Client: The target is a bacterial antibiotic biosynthesis monooxygenase: MSSDLAFYVQFQVKPERLEEWKDAVREVIDRMSAESTFVSCHMHQDIQDANRFTLYERWNEPSFETFMQNQLEAKSYRQAYHEKLPDMLAQPRTVSFLSHIQEWHQAR

The starting design is an 83-residue minibinder: MKKEEIIELFEQGVELVKNDSELVYKFLKKDVEKTKYMIDQGYSNKEIIKEGEKLLKYLHFYQGDGTQEGIEFIREGLKEAKK

Backbone model:
Amino acid sequence: MSSDLAFYVQFQVKPERLEEWKDAVREVIDRMSAESTFVSCHMHQDIQDANRFTLYERWNEPSFETFMQNQLEAKSYRQAYHEKLPDMLAQPRTVSFLSHIQEWHQAR
Amino acid sequence: MKKEEIIELFEQGVELVKNDSELVYKFLKKDVEKTKYMIDQGYSNKEIIKEGEKLLKYLHFYQGDGTQEGIEFIREGLKEAKK
Repeated sequence: MSSDLAFYVQFQVKPERLEEWKDAVREVIDRMSAESTFVSCHMHQDIQDANRFTLYERWNEPSFETFMQNQLEAKSYRQAYHEKLPDMLAQPRTVSFLSHIQEWHQAR
Repeated sequence: MKKEEIIELFEQGVELVKNDSELVYKFLKKDVEKTKYMIDQGYSNKEIIKEGEKLLKYLHFYQGDGTQEGIEFIREGLKEAKK
């Protein structure tokens, strides 16, 4: 069992800023994927609301505190995205901080 | 502005996220308490600035309810500390 850290993030994007946000979020996720502790990021769009998106991120970081230190305090690449993000959203995003318990995969 | 008043601005910024996430609030509050200790020990404004900039990075990441207002309080404190 990996003791990775997980985030569940929800966005409600302003319709007039949708393409700008998609470009920005893809760019920052591309950069995240180069980090040695990055495990995965699954991005979804709500089927009934084209302006609503979710991210499920997994990081091989032992705790919320070490993630904050290693990926936020020690790095700068997220800062521009985070600073402009509120202007693109219809409401503040939500972030749920999660610890892994178990996962199931189809046996193939 | 006195160092104590600067830390009060940081603290006001952090308090605005308390009702949105207790986890994030407690994490940020530890940084505020560290800064109060540094002021008591006579640490320079350079160290206080580093702690305030750390708070900004955390809040820019979190971005929950109250975060933008909290960021403005911390920015004000940093502006004063850099004078």

What is the site like?

Consultant: Target helices supply hydrophobic Phe64, Phe67, Met68 and Leu72, with polar Glu65, Glu73 and His82 among their neighbours. Strands add Phe7, Val95 and Phe97, and a loop adds Arg93. All structures and binding changes here are computed, not measured. Each candidate is compared with the parent, the best design so far.

Client: Take binder glutamine 63 to phenylalanine. This loop residue hydrogen-bonds to the target's His82 backbone and rests against Leu85 and Pro86. Does the variant hold on more tightly?

Consultant: Seemingly not; its predicted grip loosens. No reliable bound structure emerges, but phenylalanine's side chain cannot hydrogen-bond, so the position may prefer something polar.

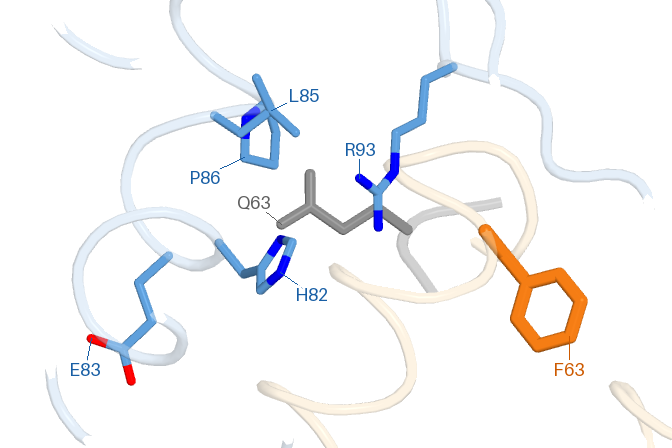
Glutamine 63 to phenylalanine near target His82, Leu85 and Pro86, with the old side chain gray, the new one orange and target residues blue. Throughout, dashed lines are the polar contacts of just the one model drawn; the discussion ignores those that don't recur across predictions.

Client: Choose one label for tyrosine 58 to isoleucine with glutamine 63 to histidine: beneficial, detrimental or neutral. Tyr58, in the binder's third helix, touches target Met68 and hydrogen-bonds to Glu73.

Consultant: Neutral, as predicted, so the parent stays. Ile58 meets target Met68 and Leu72, while His63 meets Leu85, Pro86 and Arg93. Both hydrogen bonds disappear, and new packing perhaps compensates.

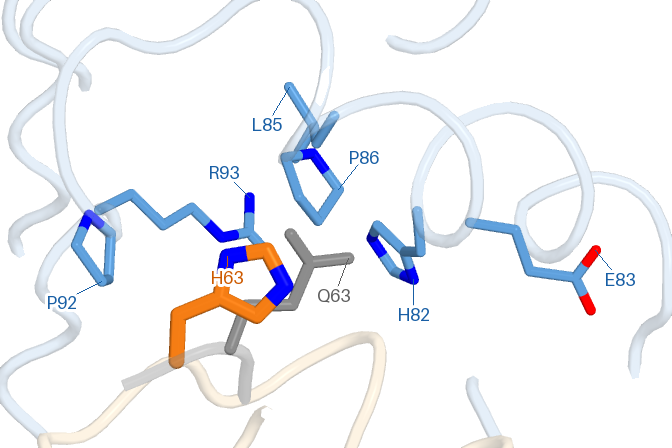
Glutamine 63 to histidine near target Leu85, Pro86 and Arg93.

Client: Would leucine 23 to isoleucine, lysine 54 to isoleucine and leucine 56 to histidine outcompete the parent? Leu23, in the second helix, touches target Phe64 and Phe97; Lys54 salt-bridges to Glu73; Leu56 has no lasting contact.

Consultant: No, the prediction is that it would lose, and its placement is uncertain. Removing the charge opposite Glu73 is one possible cause.

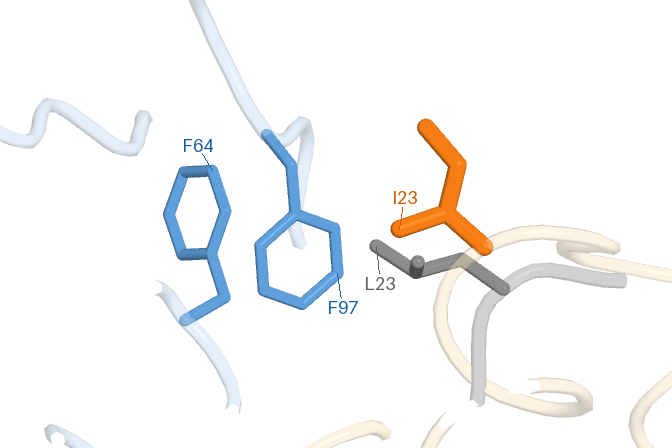
Leucine 23 to isoleucine beside target Phe64 and Phe97.

Client: Tell me whether phenylalanine 27 to leucine, phenylalanine 61 to isoleucine and tyrosine 62 to leucine gain or lose affinity. Phe27 touches target Phe64, Glu65 and Met68. Phe61 sits among Phe7, Phe67, Met68, Leu72, His82 and Phe97, its backbone bonded to Arg93. Tyr62 touches Phe97.

Consultant: Predicted affinity falls sharply, with no dependable binding mode. Smaller aliphatic side chains may leave the hydrophobic surface underfilled, though the mutations can't be separated.

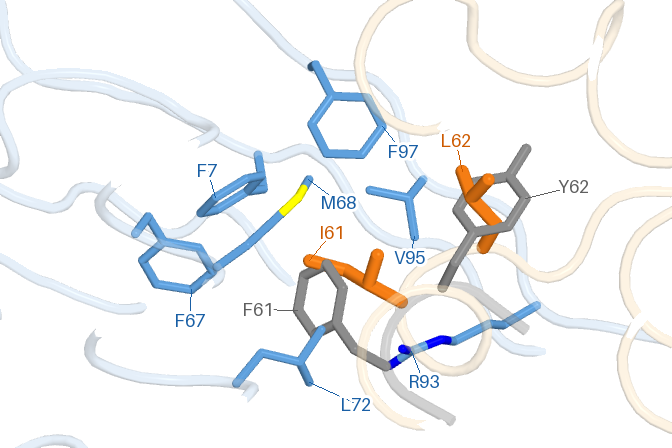
Phenylalanine 61 to isoleucine and tyrosine 62 to leucine near target Phe7, Phe67 and Phe97.

Client: Does tyrosine 62 to arginine alone, replacing the ring against target Phe97, sacrifice binding strength?

Consultant: Yes, predicted strength is sacrificed, and the complex is poorly defined. A flexible, charged chain probably suits that hydrophobic strand less well than tyrosine.

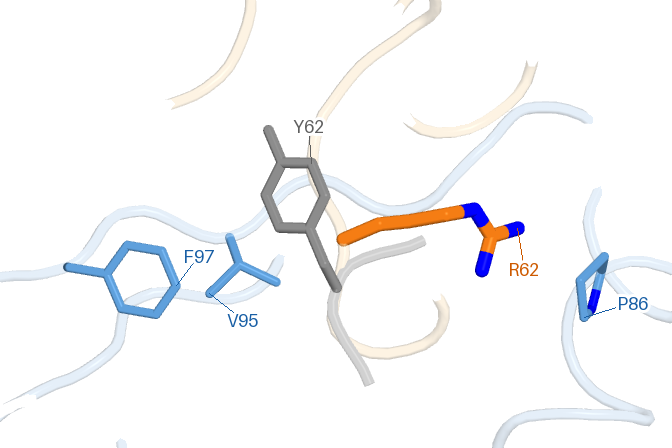
Tyrosine 62 to arginine near target Val95 and Phe97.

Client: Binder Lys57 hydrogen-bonds to the target's Glu73 backbone. Does lysine 57 to phenylalanine tighten the hold?

Consultant: Seemingly not; the modelled grip loosens greatly, leaving no trustworthy arrangement. A rigid ring that cannot donate that bond may fit this polar edge badly.

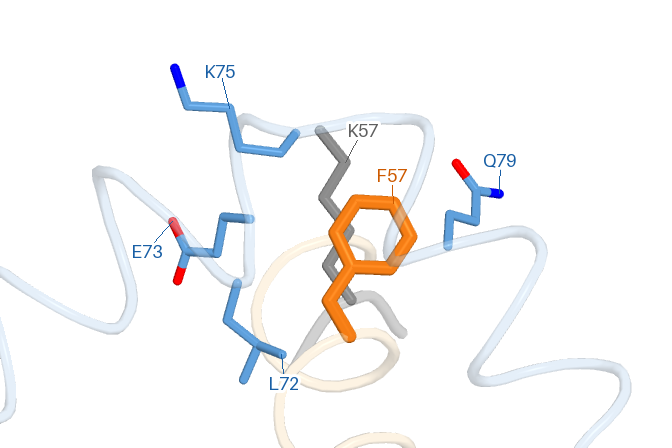
Lysine 57 to phenylalanine near target Leu72, Glu73 and Gln79.

Client: How would you label leucine 23 to serine, phenylalanine 27 to valine and histidine 60 to alanine? The first two cover target Phe64, and His60 lies against His82 and Glu83.

Consultant: Detrimental, by prediction. The binder's position is unresolved, but every side chain shrinks, so lost packing is a reasonable guess.

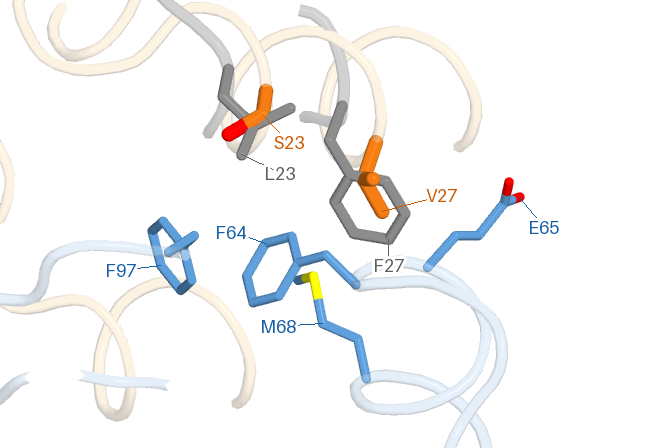
Leucine 23 to serine and phenylalanine 27 to valine near target Phe64, Met68 and Phe97.

Client: Would leucine 23 to phenylalanine with phenylalanine 61 to valine beat the parent? Both original residues touch target Phe97, with Phe61 reaching into the hydrophobic cluster.

Consultant: No, it is expected to lose, and no clear docking emerges. Valine may be too short for the cluster, or the ring at 23 may crowd its neighbours.

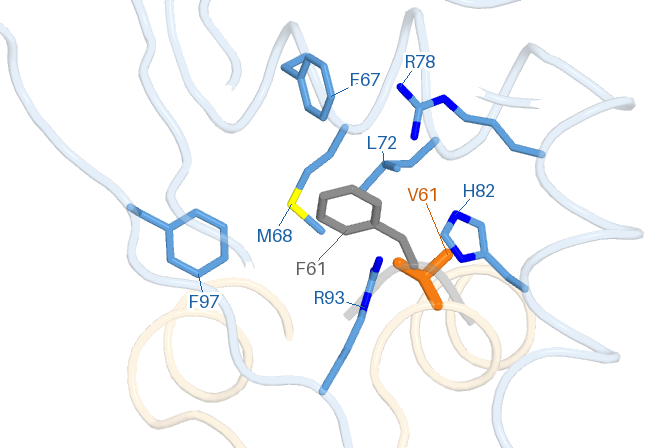
Phenylalanine 61 to valine among target Phe67, Met68, Leu72 and Phe97.

Client: Is affinity gained or lost with lysine 54 to tyrosine, glutamine 68 to tyrosine and arginine 75 to asparagine? Lys54 pairs with target Glu73. In the binder's fourth helix, Gln68 touches target Pro86, while Arg75 has no regular partner.

Consultant: Predicted affinity is lost, and the geometry is uncertain. The salt bridge is again a suspect, though never removed alone.

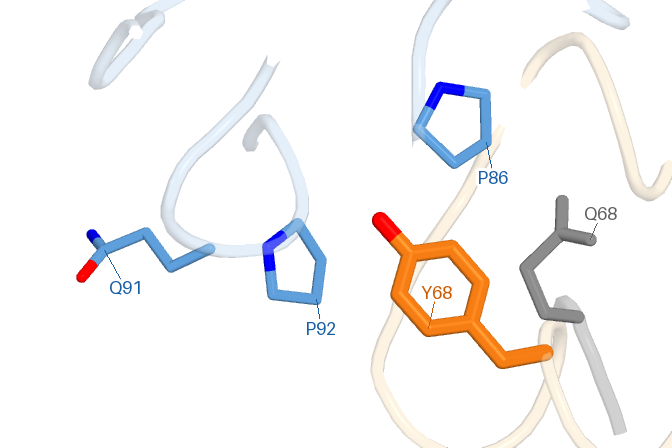
Glutamine 68 to tyrosine near target Pro86, Gln91 and Pro92.

Client: Do aspartate 20 to serine, histidine 60 to asparagine and phenylalanine 61 to tryptophan sacrifice strength? Asp20 has no stable target contact, His60 touches His82 and Glu83, and Phe61 occupies the cluster.

Consultant: No, predicted strength improves, and this becomes the parent. Trp61 keeps phenylalanine's contacts and also reaches target Phe64. Ser20 stays uninvolved, and Asn60 only grazes its partners. Binder Tyr62 leaves Phe97, but it and Gln63 now form backbone hydrogen bonds with target Arg93. The larger ring plausibly fills the cluster better, although the credit belongs to the set.

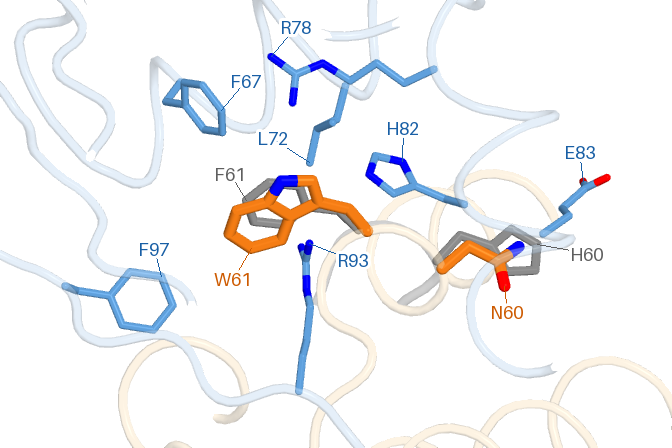
Phenylalanine 61 to tryptophan and histidine 60 to asparagine near target Phe67, His82, Glu83 and Arg93.

Client: Binder Leu23 still lies against target Phe64 and Phe97. Does leucine 23 to methionine hold on more tightly?

Consultant: Seemingly yes; the predicted grip tightens, and the mutation is carried forward. Met23 touches the same rings, and binder Asp65 now meets target Pro92. An unbranched, flexible hydrophobic chain may settle against those rings more comfortably.

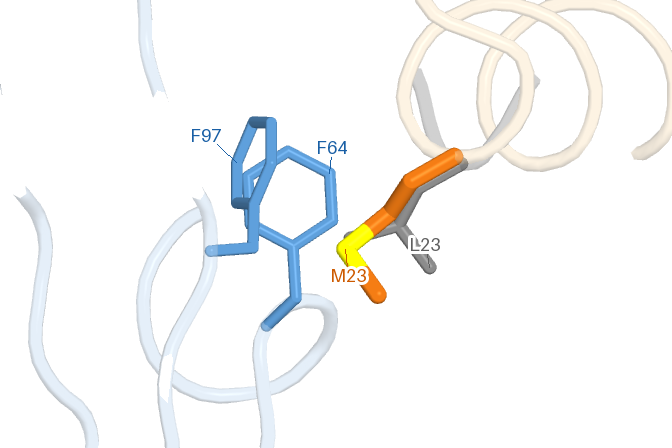
Leucine 23 to methionine beside target Phe64 and Phe97.

Client: Choose a label for phenylalanine 27 to glutamine, lysine 57 to glutamine and tyrosine 62 to proline. Phe27 covers target Phe64, Glu65 and Met68, Lys57 bonds to the Glu73 backbone, and Tyr62 touches Val95 and bonds to Arg93 through its backbone.

Consultant: Strongly detrimental in the prediction, with no convincing complex. Proline could distort the helix end near Arg93, and Gln27 puts a polar group on a largely hydrophobic patch.

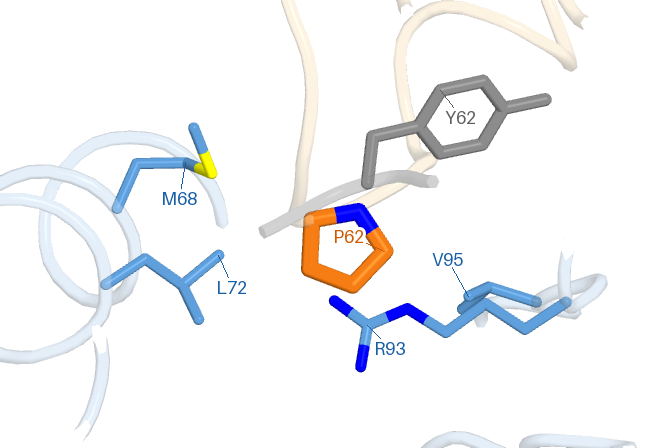
Tyrosine 62 to proline near target Arg93 and Val95.

Client: Would phenylalanine 27 to leucine with glycine 70 to alanine outcompete the parent? Phe27 has those same partners, and Gly70, in the fourth helix, has no consistent target contact.

Consultant: Yes, it is predicted to, and it becomes the parent. Leu27 retains target Phe64, Glu65 and Met68, Ala70 stays off the interface, and binder Asp65 loosens from Pro92. Contacts don't explain the gain; leucine may fit better, or alanine may steady its helix. Leu27's earlier loss therefore probably reflects its companion mutations or the older parent.

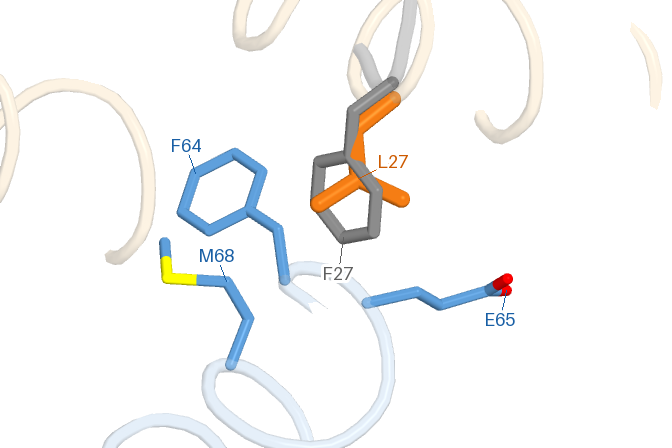
Phenylalanine 27 to leucine beside target Phe64, Glu65 and Met68.

Client: Tell me whether tryptophan 61 to leucine gains or loses affinity. Trp61 spans the target's cluster, including Phe7, Phe64, Phe67 and Phe97.

Consultant: It loses a great deal of predicted affinity, and no credible placement remains. This lone mutation suggests the cluster needs a large aromatic, consistent with the isoleucine and valine candidates.

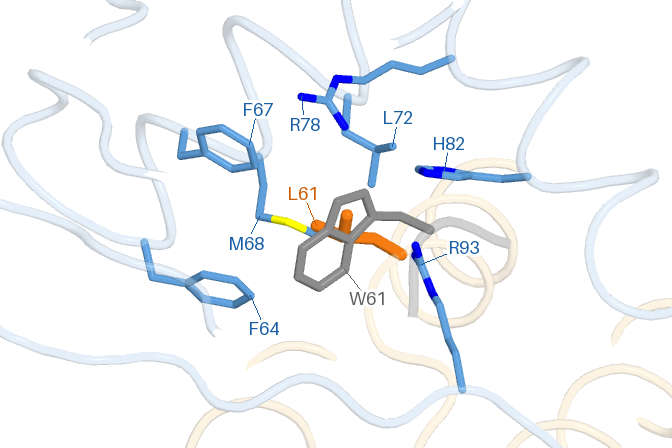
Tryptophan 61 to leucine among target Phe64, Phe67, Leu72 and His82.

Client: Does asparagine 60 to tyrosine with glutamine 63 to leucine cost strength? Asn60 touches target His82 and Glu83. Gln63 bonds to the His82 and Arg93 backbones and touches Leu85 and Pro86.

Consultant: Yes, modelled strength drops heavily. Tyr60 keeps the same partners, and Leu63 loses only the His82 bond. The histidine candidate also lacked that bond without suffering, so a nonpolar residue at 63 or bulk at 60 may matter more.

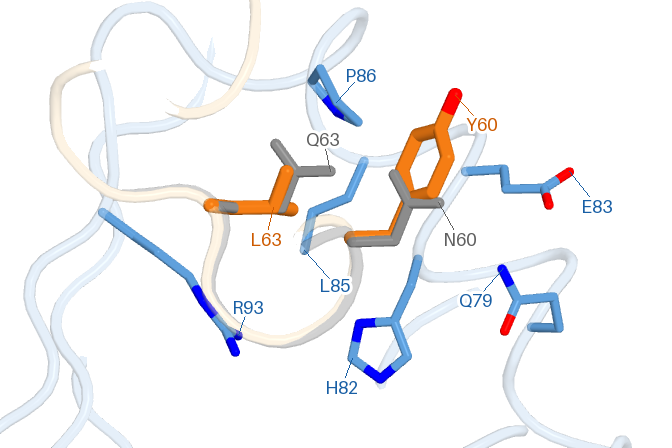
Asparagine 60 to tyrosine and glutamine 63 to leucine near target His82, Glu83 and Leu85.

Client: Do tyrosine 62 to tryptophan and aspartate 65 to leucine give a tighter hold? Tyr62 engages target Arg93 and Val95, while Asp65, in the loop, just brushes Pro92 and Arg93.

Consultant: Seemingly not; the predicted grip is far looser. Trp62 touches Val95 and Phe97 but loses the Arg93 bond, and Leu65 has no persistent contact. Binder Lys57 picks up target Glu73 and Gln79, yet binder Val24, Leu27 and Trp61 all leave Phe64, suggesting a shifted fit.

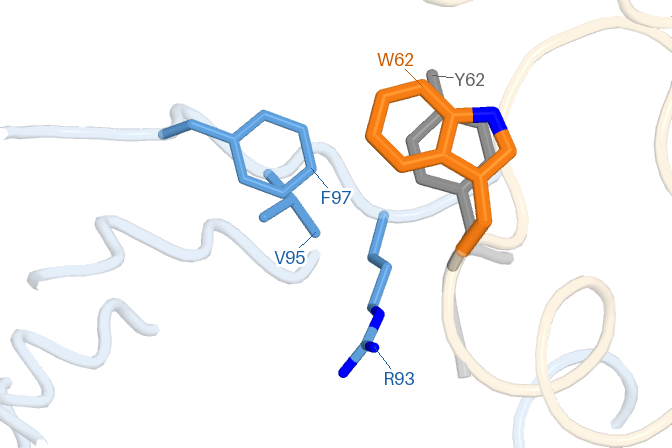
Tyrosine 62 to tryptophan near target Arg93, Val95 and Phe97.

Client: Which label suits valine 24 to asparagine, asparagine 60 to tyrosine and tryptophan 61 to phenylalanine? Val24 touches target Phe64 and Phe97, Asn60 meets His82 and Glu83, and Trp61 fills the cluster.

Consultant: Detrimental, by a wide predicted margin. Asn24 merely skims target Met68, and Tyr60 keeps its partners. Binder Phe61 and Leu27 both miss Phe64, and Tyr62 loses its Arg93 bond. Uncovering Phe64 probably contributes, though no mutation is isolated.

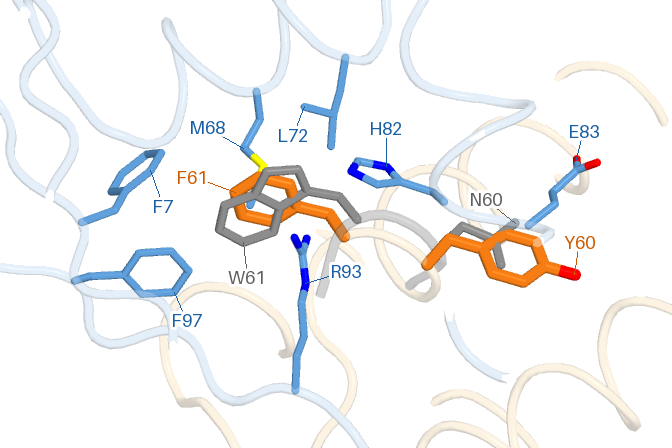
Tryptophan 61 to phenylalanine and asparagine 60 to tyrosine near target Phe7, His82, Glu83 and Phe97.

Client: Which design is best overall?

Consultant: The one carrying Ser20, Met23, Leu27, Asn60, Trp61 and Ala70. It is predicted to bind far better than the start, with a confidently modelled interface: MKKEEIIELFEQGVELVKNSSEMVYKLLKKDVEKTKYMIDQGYSNKEIIKEGEKLLKYLNWYQGDGTQEAIEFIREGLKEAKK

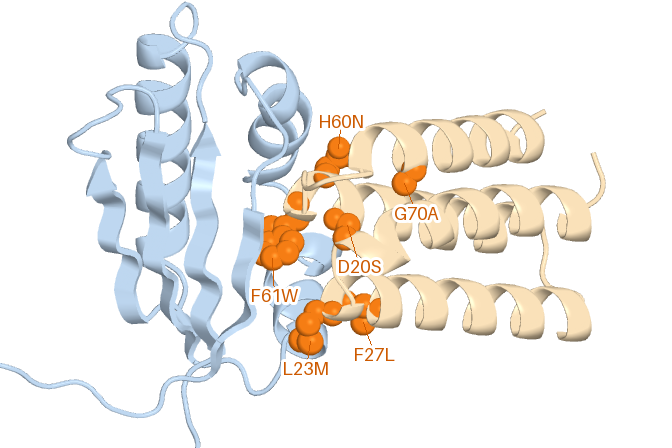
The final complex, with the target pale blue, the binder pale orange and side chains that differ from the start as orange spheres.

Client: What does this target want from a binder?

Consultant: The predictions favor a large aromatic at binder position 61, preferably tryptophan, in the target's cluster around Phe7, Phe64, Phe67, Leu72 and Phe97. They favor moderate hydrophobic side chains alongside, with Met23, Val24 and Leu27 all covering target Phe64. Binder Tyr62 and a polar residue at 63 suit the stretch along target Arg93, and compact Asn60 suits His82 and Glu83. At the edge, the best design pairs binder Lys30 with target Glu65, and Lys54 and Tyr58 with Glu73.

The predictions argue against leucine at 61, arginine at 62 and phenylalanine at 57 or 63, each tested alone. Less certainly, they disfavor polar residues at 23, 24 or 27, tyrosine at 60, other replacements for Tyr62, and removing the charge at 54.